# Swapping residues in a nanobody against TusA

The target was sulfurtransferase TusA from Piscirickettsiaceae.

Target sequence: MAETTRIDAKGLKCPMPVIKLQQQTRKSHAGDRLLIECTDPGAEKDITSWCRVNKHKVIKIDATNTGCTIEIEVHTS

Starting nanobody, numbered sequentially rather than by an antibody scheme: QLQLVESGGGLVQPGGSLRLSCEASGFTFSSNVMYWYRQAPGKQRELVAFINSGGGAAYADSVKGRFTISRDNAKNTVYLQMNSLRPEDTAIYYCVTASDDYDDPAAYWGKGTPVTVSS

Co-folded model of the target and the binder:
């Protein structure tokens, strides 16, 4: 059963949420699920752009009262 | 159509400096995240630096303090100032951005500009 690792990037200003996500993906295996919690309004674009470059799959994006959460599936190369 | 054209690579001695440029067209440059990646012979591509639309920048640990990414939105150009170069920095350097077209699945990569650091 796959488990989703949560990454707390609330309160972090861009581009720090992407840096935290990158750090976690380096510890991850292909198919692992990560959920990153963000408040900076630029974080969604930074993260989705970074995922496209690194071929990680964006599973879903949910709005929250203070920002968003983004769930991804890791692709390792 | 989206295009990224890198320039400024070359042969340099250890301790030297180079400034890479990447001129972009075919998309709204000022709203896009811009990346520099590099690939050394026999190694995987690695992130060197990126700069988001607001000018926030981040760097790989191996280049922090030596490399500086910047952008000039009026010229649709991103730069990489590389100082204190080491032989380990030898690689092809690529300018990268993500496509803003939902039907285009991939990031867009320039052709690369080679950098060789050797005595």
């Amino acid at each position: 059963m796959a488990e989703t690792t949560r990454i707390d990037a609330k309160g972090l200003k861009c581009p720090m949420p992407v840096i935290k996500l990158q750090q976690q993906t380096r510890k991850s295996h292909a198919g692992d699920r990560l959920l990153i919690e963000c408040t900076d309004p630029g974080a969604e674009k930074d993260i989705t752009s970074w995922c496209r470059v690194n071929k990680h799959k964006v599973i879903k994006i949910d709005a929250t009262n203070t920002g968003c959460t983004i769930e991804i599936e890791v692709h390792t190369s | 159509q989206l295009q990224l054209v890198e320039s400024g690579g070359g042969l340099v001695q250890p301790g030297g400096s180079l400034r890479l440029s990447c001129e972009a067209s075919g998309f709204t440059f000022s709203s896009n995240v811009m990346y520099w990646y590099r690939q050394a012979p026999g190694k995987q591509r690695e992130l060197v630096a990126f700069i988001n639309s607001g000018g926030g920048a981040a760097y790989a640990d191996s280049v922090k303090g030596r490399f500086t990414i910047s952008r000039d939105n009026a010229k649709n150009t991103v730069y990489l100032q590389m100082n204190s170069l080491r032989p380990e920095d030898t690689a092809i350097y690529y300018c990268v951005t993500a496509s803003d077209d939902y039907d285009d699945p991939a990031a867009y990569w320039g052709k690369g500009t080679p950098v060789t650091v050797s005595s």

All structures and binding effects described here were computed by a prediction model, and none was measured in a laboratory.

## Mutant 1: V33→N, D100→E

These swaps made a CDR1 valine polar and lengthened a CDR3 acid. The starting design had no reliable placement on the target, so its contacts were unknown. Predicted binding stayed about level. The mutant also lacked a reliable placement, and the start remained the running best.

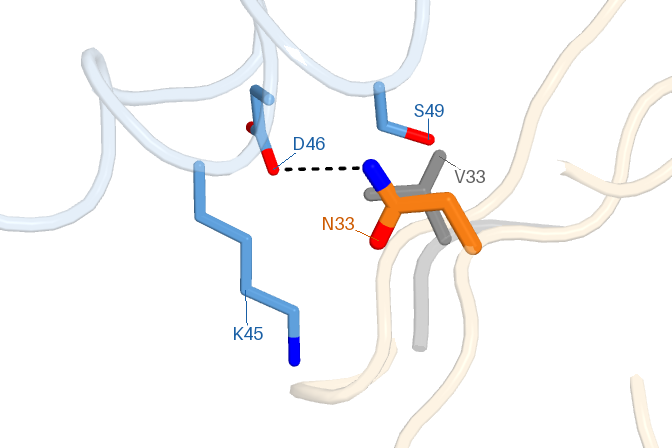
V33→N, with the old side chain in gray, the new one in orange, and target K45, D46 and S49 in blue. Dashes in these pictures mark polar contacts in a single prediction; only those that persist from model to model count as bonds in the text.

## Mutant 2: S31→G, Y35→V, F50→K

A serine and two aromatic residues, none with known partners, gave way to glycine, valine and lysine. The predicted effect was negative. No trustworthy binding arrangement emerged to explain why.

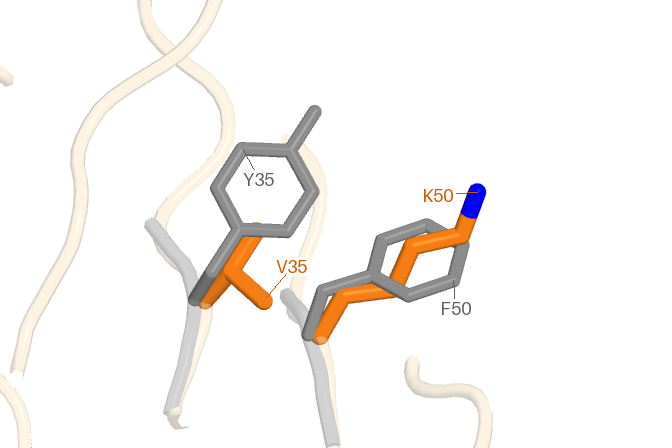
Y35→V and F50→K, with the old binder laid onto the new pose.

## Mutant 3: F50→W, N52→L, A98→Y

Bulkier or greasier side chains entered CDR2 and CDR3, where the original contacts were undefined. Together they were predicted to diminish binding. The mutant's position on the target was uncertain too, leaving the cause open.

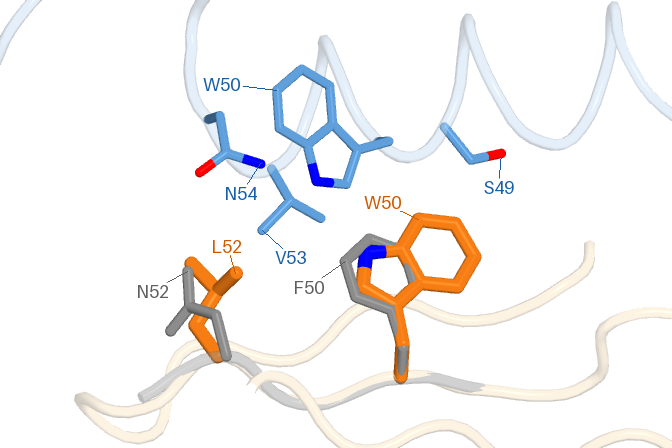
F50→W and N52→L near target S49, W50, V53 and N54, with the old binder superimposed on the new pose.

## Mutant 4: N32→I, V33→L, A107→D

CDR1 became more hydrophobic and CDR3 gained an acid, again at positions without assignable contacts. The swaps were predicted to be roughly harmless but brought no gain. The docking stayed unresolved, and they were not kept.

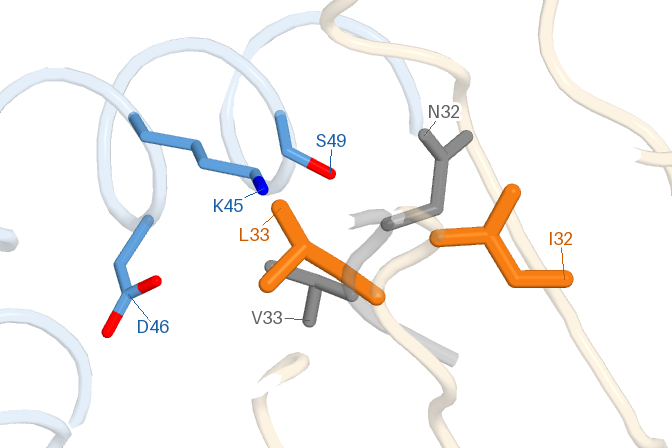
V33→L and N32→I beside target K45, D46 and S49.

## Mutant 5: V33→W, Y35→R

A large ring and a positive charge replaced two CDR1 residues whose partners were unknown. This pair was predicted to be harmful. There were no dependable contacts to interpret, and the start was still the running best.

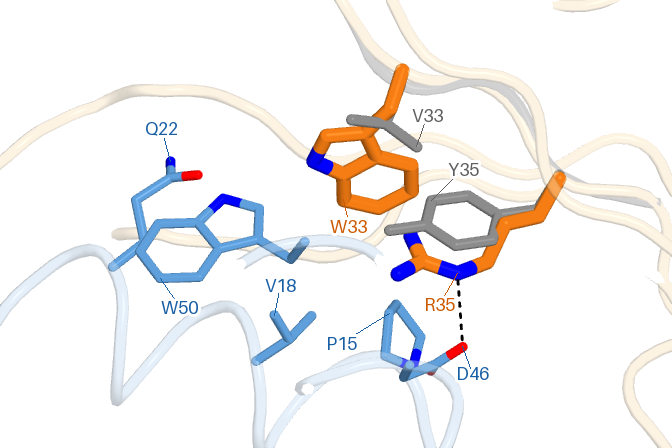
Y35→R and V33→W with target P15, V18, Q22, D46 and W50, the old binder overlaid on the new pose.

## Mutant 6: Y35→Q, A107→P

Glutamine replaced a CDR1 tyrosine and proline a CDR3 alanine, neither of which had established contacts. The pair was predicted to boost binding greatly, and the mutant became the running best.

The nanobody now had a credible pose. Its P107 rested against target R52 and V53, while Q35 grazed target S49, W50 and V53. Proline may have stiffened CDR3, and the slimmer glutamine may have made room for the target helix, but their contributions could not be separated.

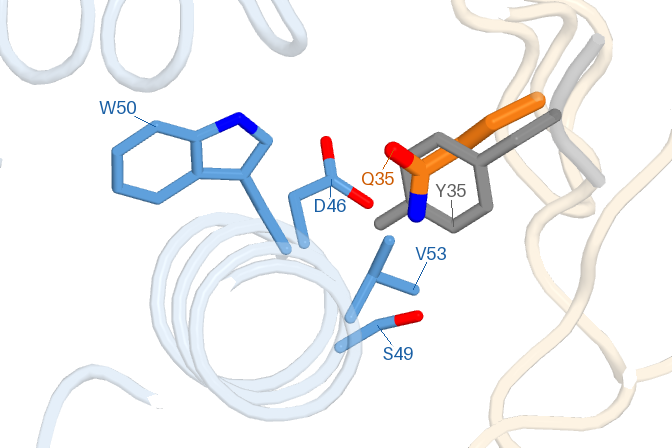
Y35→Q with target D46, S49, W50 and V53.

## Mutant 7: F50→Y, N52→L, P105→Y

In the running best, binder F50 lay against target P15, V18 and D46, binder N52 hydrogen-bonded to that aspartate, and binder P105 leaned on target R52. Swapping all three had a negative predicted effect.

The nanobody docked differently, with Y105 at target K20 and Q23. Binder Y50 hydrogen-bonded to target D46, whereas L52 could only touch it. The rearrangement suggested that the new side chains collectively fitted the earlier pose poorly.

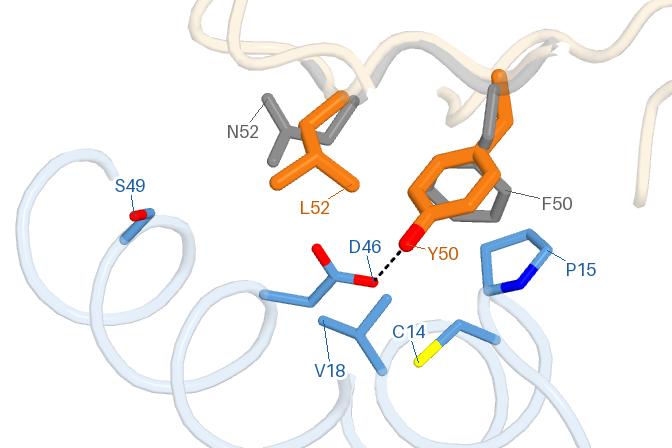
F50→Y and N52→L near target C14, P15, V18, D46 and S49, with the old binder laid onto the new pose.

## Mutant 8: V33→K, D100→S, P105→Y

Binder V33 had touched target S49, while D100 formed a salt bridge with target R52 and P105 packed against it. The swaps were predicted to diminish binding sharply, and the defined pose disappeared. Removing an acid and adding a lysine near target K45 and R52 may have created repulsion, though the bulky tyrosine could also have interfered.

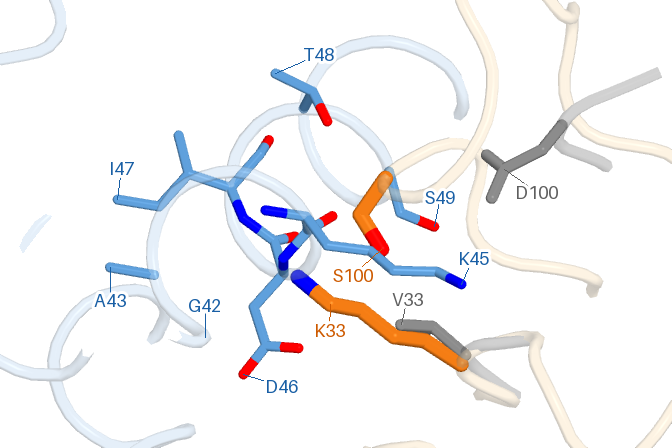
V33→K and D100→S, laid onto the earlier pose, near target K45, D46, S49 and their neighbors.

## Mutant 9: V33→N, G56→F, D100→E

Before these swaps, binder V33 contacted target S49, G56 skimmed target C14 and P15, and D100 paired with target R52. The predicted effect was positive, making this the running best.

Binder N33 hydrogen-bonded to target S49, while F56 made only light contact and E100 lost the salt bridge. Elsewhere, binder E46 gained a salt bridge to target R26, the L47 backbone bonded to target Q22, and A58 reached target M16, although binder N52 lost its bond to target D46. The gains plausibly outweighed the losses. Two of these swaps had been neutral together in mutant 1, so either F56 or the changed background probably mattered.

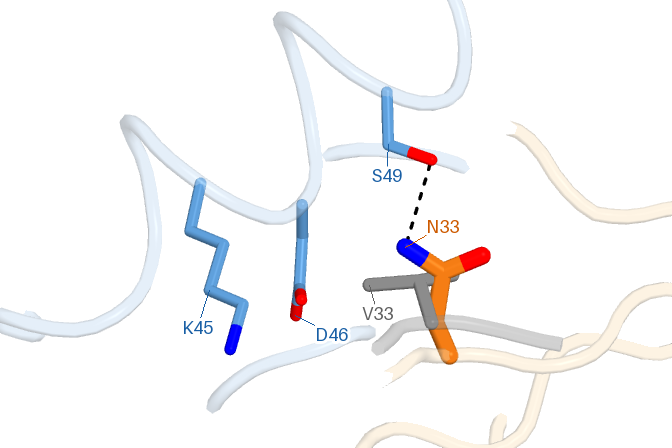
V33→N alongside target K45, D46 and S49.

## Mutant 10: S53→Q, A58→W

Binder S53 had brushed target K45, and A58 had nestled against target P15, M16 and I19. Enlarging both was predicted to be very harmful, and no reliable pose remained. Tryptophan probably overfilled the space that suited alanine, although it was not tested alone.

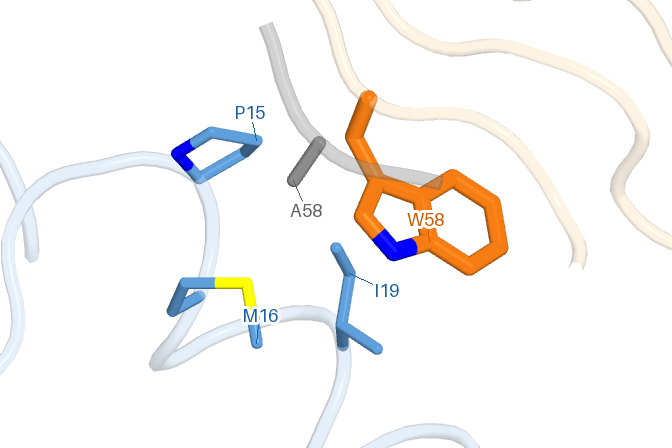
A58→W with target P15, M16 and I19.

## Mutant 11: F50→Y, A57→F

Binder F50 had covered target P15, V18 and D46, with A57 at the edge of P15. The mutant was predicted to diminish binding.

Binder Y50 kept that packing and hydrogen-bonded to the side chain and backbone of target D46. Binder N52 also regained its bond there, while F57 stayed peripheral. These contacts did not explain the loss, a reminder that extra hydrogen bonds need not improve a design.

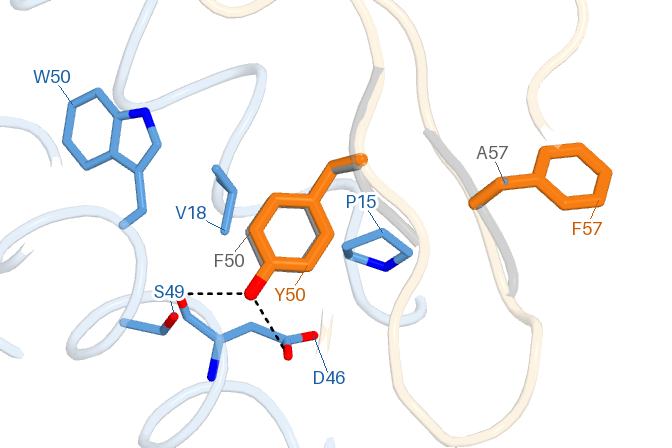
F50→Y and A57→F with target P15, V18, D46, S49 and W50.

## Mutant 12: F56→G, P105→F, P107→A

Binder F56 had lightly touched target C14 and P15. Both prolines had contacted target R52, with P107 also meeting target V53. The predicted effect of replacing them was negative.

G56 and F105 retained their predecessors' partners, but A107 kept only target V53. Reduced packing or a looser CDR3 may have been responsible, as may the missing ring at position 56.

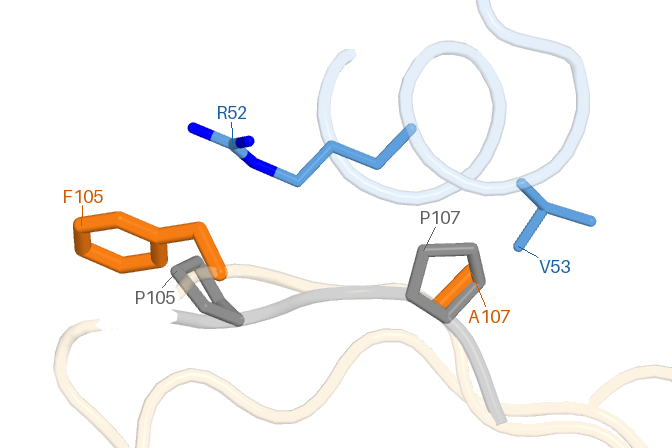
P107→A and P105→F beside target R52 and V53.

## Mutant 13: N33→D, F56→G

Binder N33, hydrogen-bonded to target S49, became an acid, and F56, at the fringe of target C14 and P15, became glycine. The predicted effect was strongly negative.

Both positions kept their contacts, so these offered no explanation. One possibility was that a negative charge at binder position 33 sat poorly near target D46, compounding any cost of losing F56.

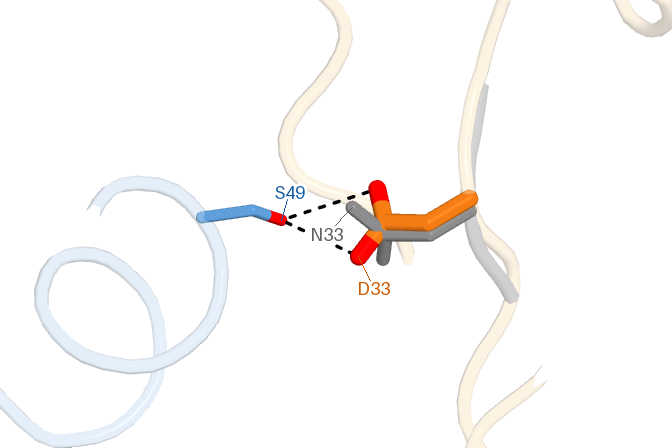
N33→D next to target S49.

## Mutant 14: N33→Q, F56→I

Here the binder amide bonded to target S49 was lengthened, and the ring skirting target C14 and P15 became a branched side chain. This was predicted to diminish binding substantially.

I56 settled against target P15, but Q33 only grazed target S49 and lost the hydrogen bond. Glutamine may have been too long for that geometry, though isoleucine could have shared the blame.

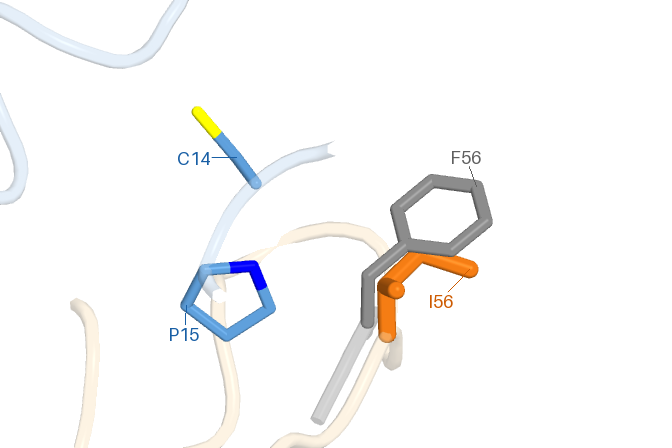
F56→I near target C14 and P15.

## Mutant 15: S31→G, N52→Y, A58→F

The binder's S31 backbone had bonded to target K45, its N52 had brushed target C14, P15 and D46, and its A58 had met target P15, M16 and I19. The combination was predicted to be severely harmful.

The pose shifted. G31 lost steady contact, Y52 bonded to the backbone of target C14, and F58 no longer reached target I19. Despite new framework contacts, the hydrogen bonds from binder N33 to target S49 and binder Y37 to target W50 vanished. The added rings may have levered the nanobody out of position.

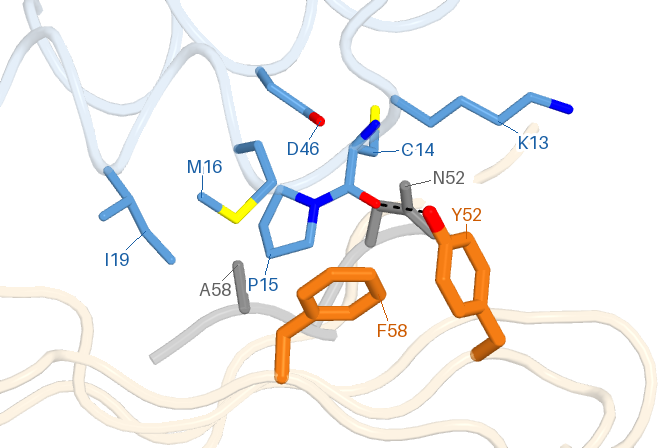
A58→F and N52→Y with target K13, C14, P15, M16, I19 and D46.

## Mutant 16: F29→L, Y59→L, S99→P

Binder F29 and S99 had no lasting target contacts, and Y59 only skimmed target I19. The swaps were predicted to be helpful, and all three were carried into the running best.

The P99 backbone hydrogen-bonded to target R52, while the leucines added no contacts. The backbone of binder R45 also bonded to target R26, and binder N52 recovered its bond to target D46. Proline may have held CDR3 in a favorable shape, but indirect effects of the leucines could not be excluded.

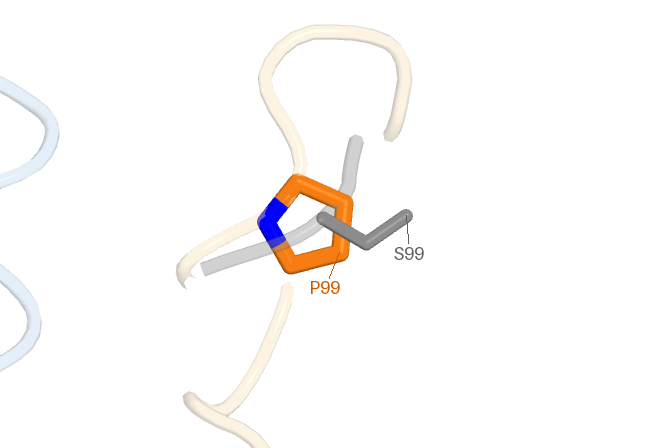
S99→P in the binder, with no target residue near enough to draw.

## Mutant 17: F50→N, N52→R

Binder F50 had pressed against target P15, V18 and D46, and binder N52 had hydrogen-bonded to that aspartate. Replacing them had a large negative predicted effect, and the nanobody could no longer be placed reliably. Although arginine can pair with aspartate, its length and the loss of aromatic packing probably outweighed any attraction.

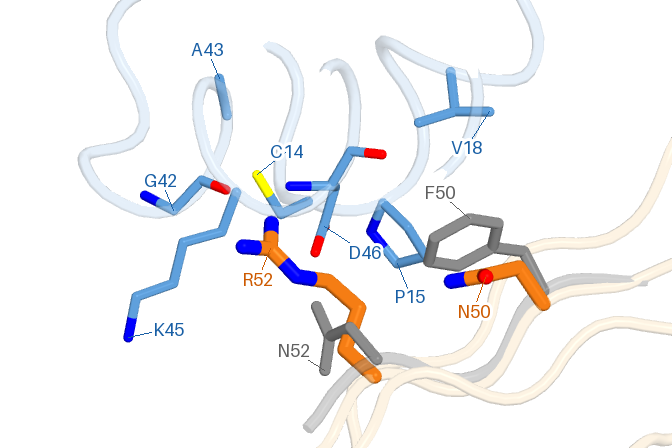
F50→N and N52→R, laid onto the earlier pose, near target C14, P15, V18, K45 and D46.

## Mutant 18: N52→Y, A98→Y, P107→Y

Tyrosines replaced binder N52, bonded to target D46; A98, tucked against target S49 and R52; and P107, resting on target V53. They were predicted to diminish binding greatly.

Y52 and Y98 both hydrogen-bonded to target D46, and Y107 contacted target S49 and V53. However, binder N33 lost its bond to target S49, and binder Y37 lost its bonds to target W50 and N54. The extra bulk likely disturbed the fit along the helix.

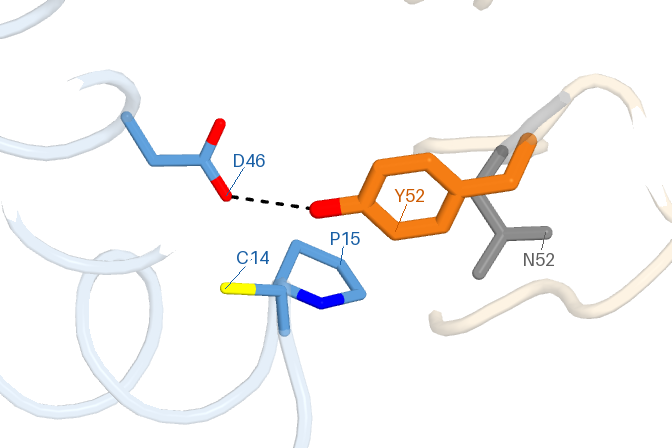
N52→Y near target C14, P15 and D46, with the old binder overlaid on the new pose.

## The resulting design

Mutant 16 was the overall best, with a confidently modelled interface and far better predicted binding than the start. It carried F29→L, V33→N, Y35→Q, G56→F, Y59→L, S99→P, D100→E and A107→P.

Final sequence: QLQLVESGGGLVQPGGSLRLSCEASGFTLSSNNMQWYRQAPGKQRELVAFINSGGFAALADSVKGRFTISRDNAKNTVYLQMNSLRPEDTAIYYCVTAPEDYDDPAPYWGKGTPVTVSS

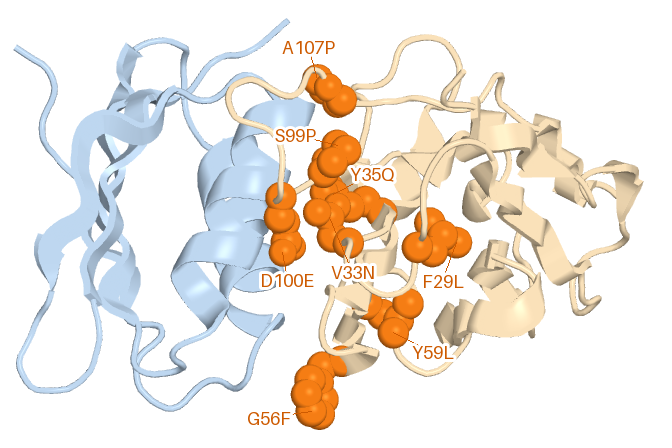
The final complex, with the target pale blue, the binder pale orange and side chains that differ from the start as orange spheres.

## What TusA wants from a binder

The predictions favored compact side chains along the target helix spanning K45 to N54. Binder V96, A98, P105 and P107, joined by framework W109, packed around target R52 and V53, and the P99 backbone bonded to that arginine. Short, neutral amides at binder positions 33 and 52 supplied hydrogen bonds to target S49 and D46, respectively. The largest gain came with Q35 and P107 together.

At the target's hydrophobic patch of P15, M16, V18 and I19, the predictions favored phenylalanine at binder position 50 and a small alanine at 58. Binder F56 made little contact, yet every mutant that removed it fared worse. The framework added hydrogen bonds from Y37 to target W50 and N54, from D61 to target Q23, and from the R45 and L47 backbones to target R26 and Q22.

The predictions disfavored mutants with large rings at binder positions 52, 58, 98, 105 or 107, a charge or a longer amide at 33, or any tested replacement of F50. Since swaps always came in groups, these preferences remained inferences. Across them, new contacts did not compensate for displacing the nanobody from its close fit on the helix.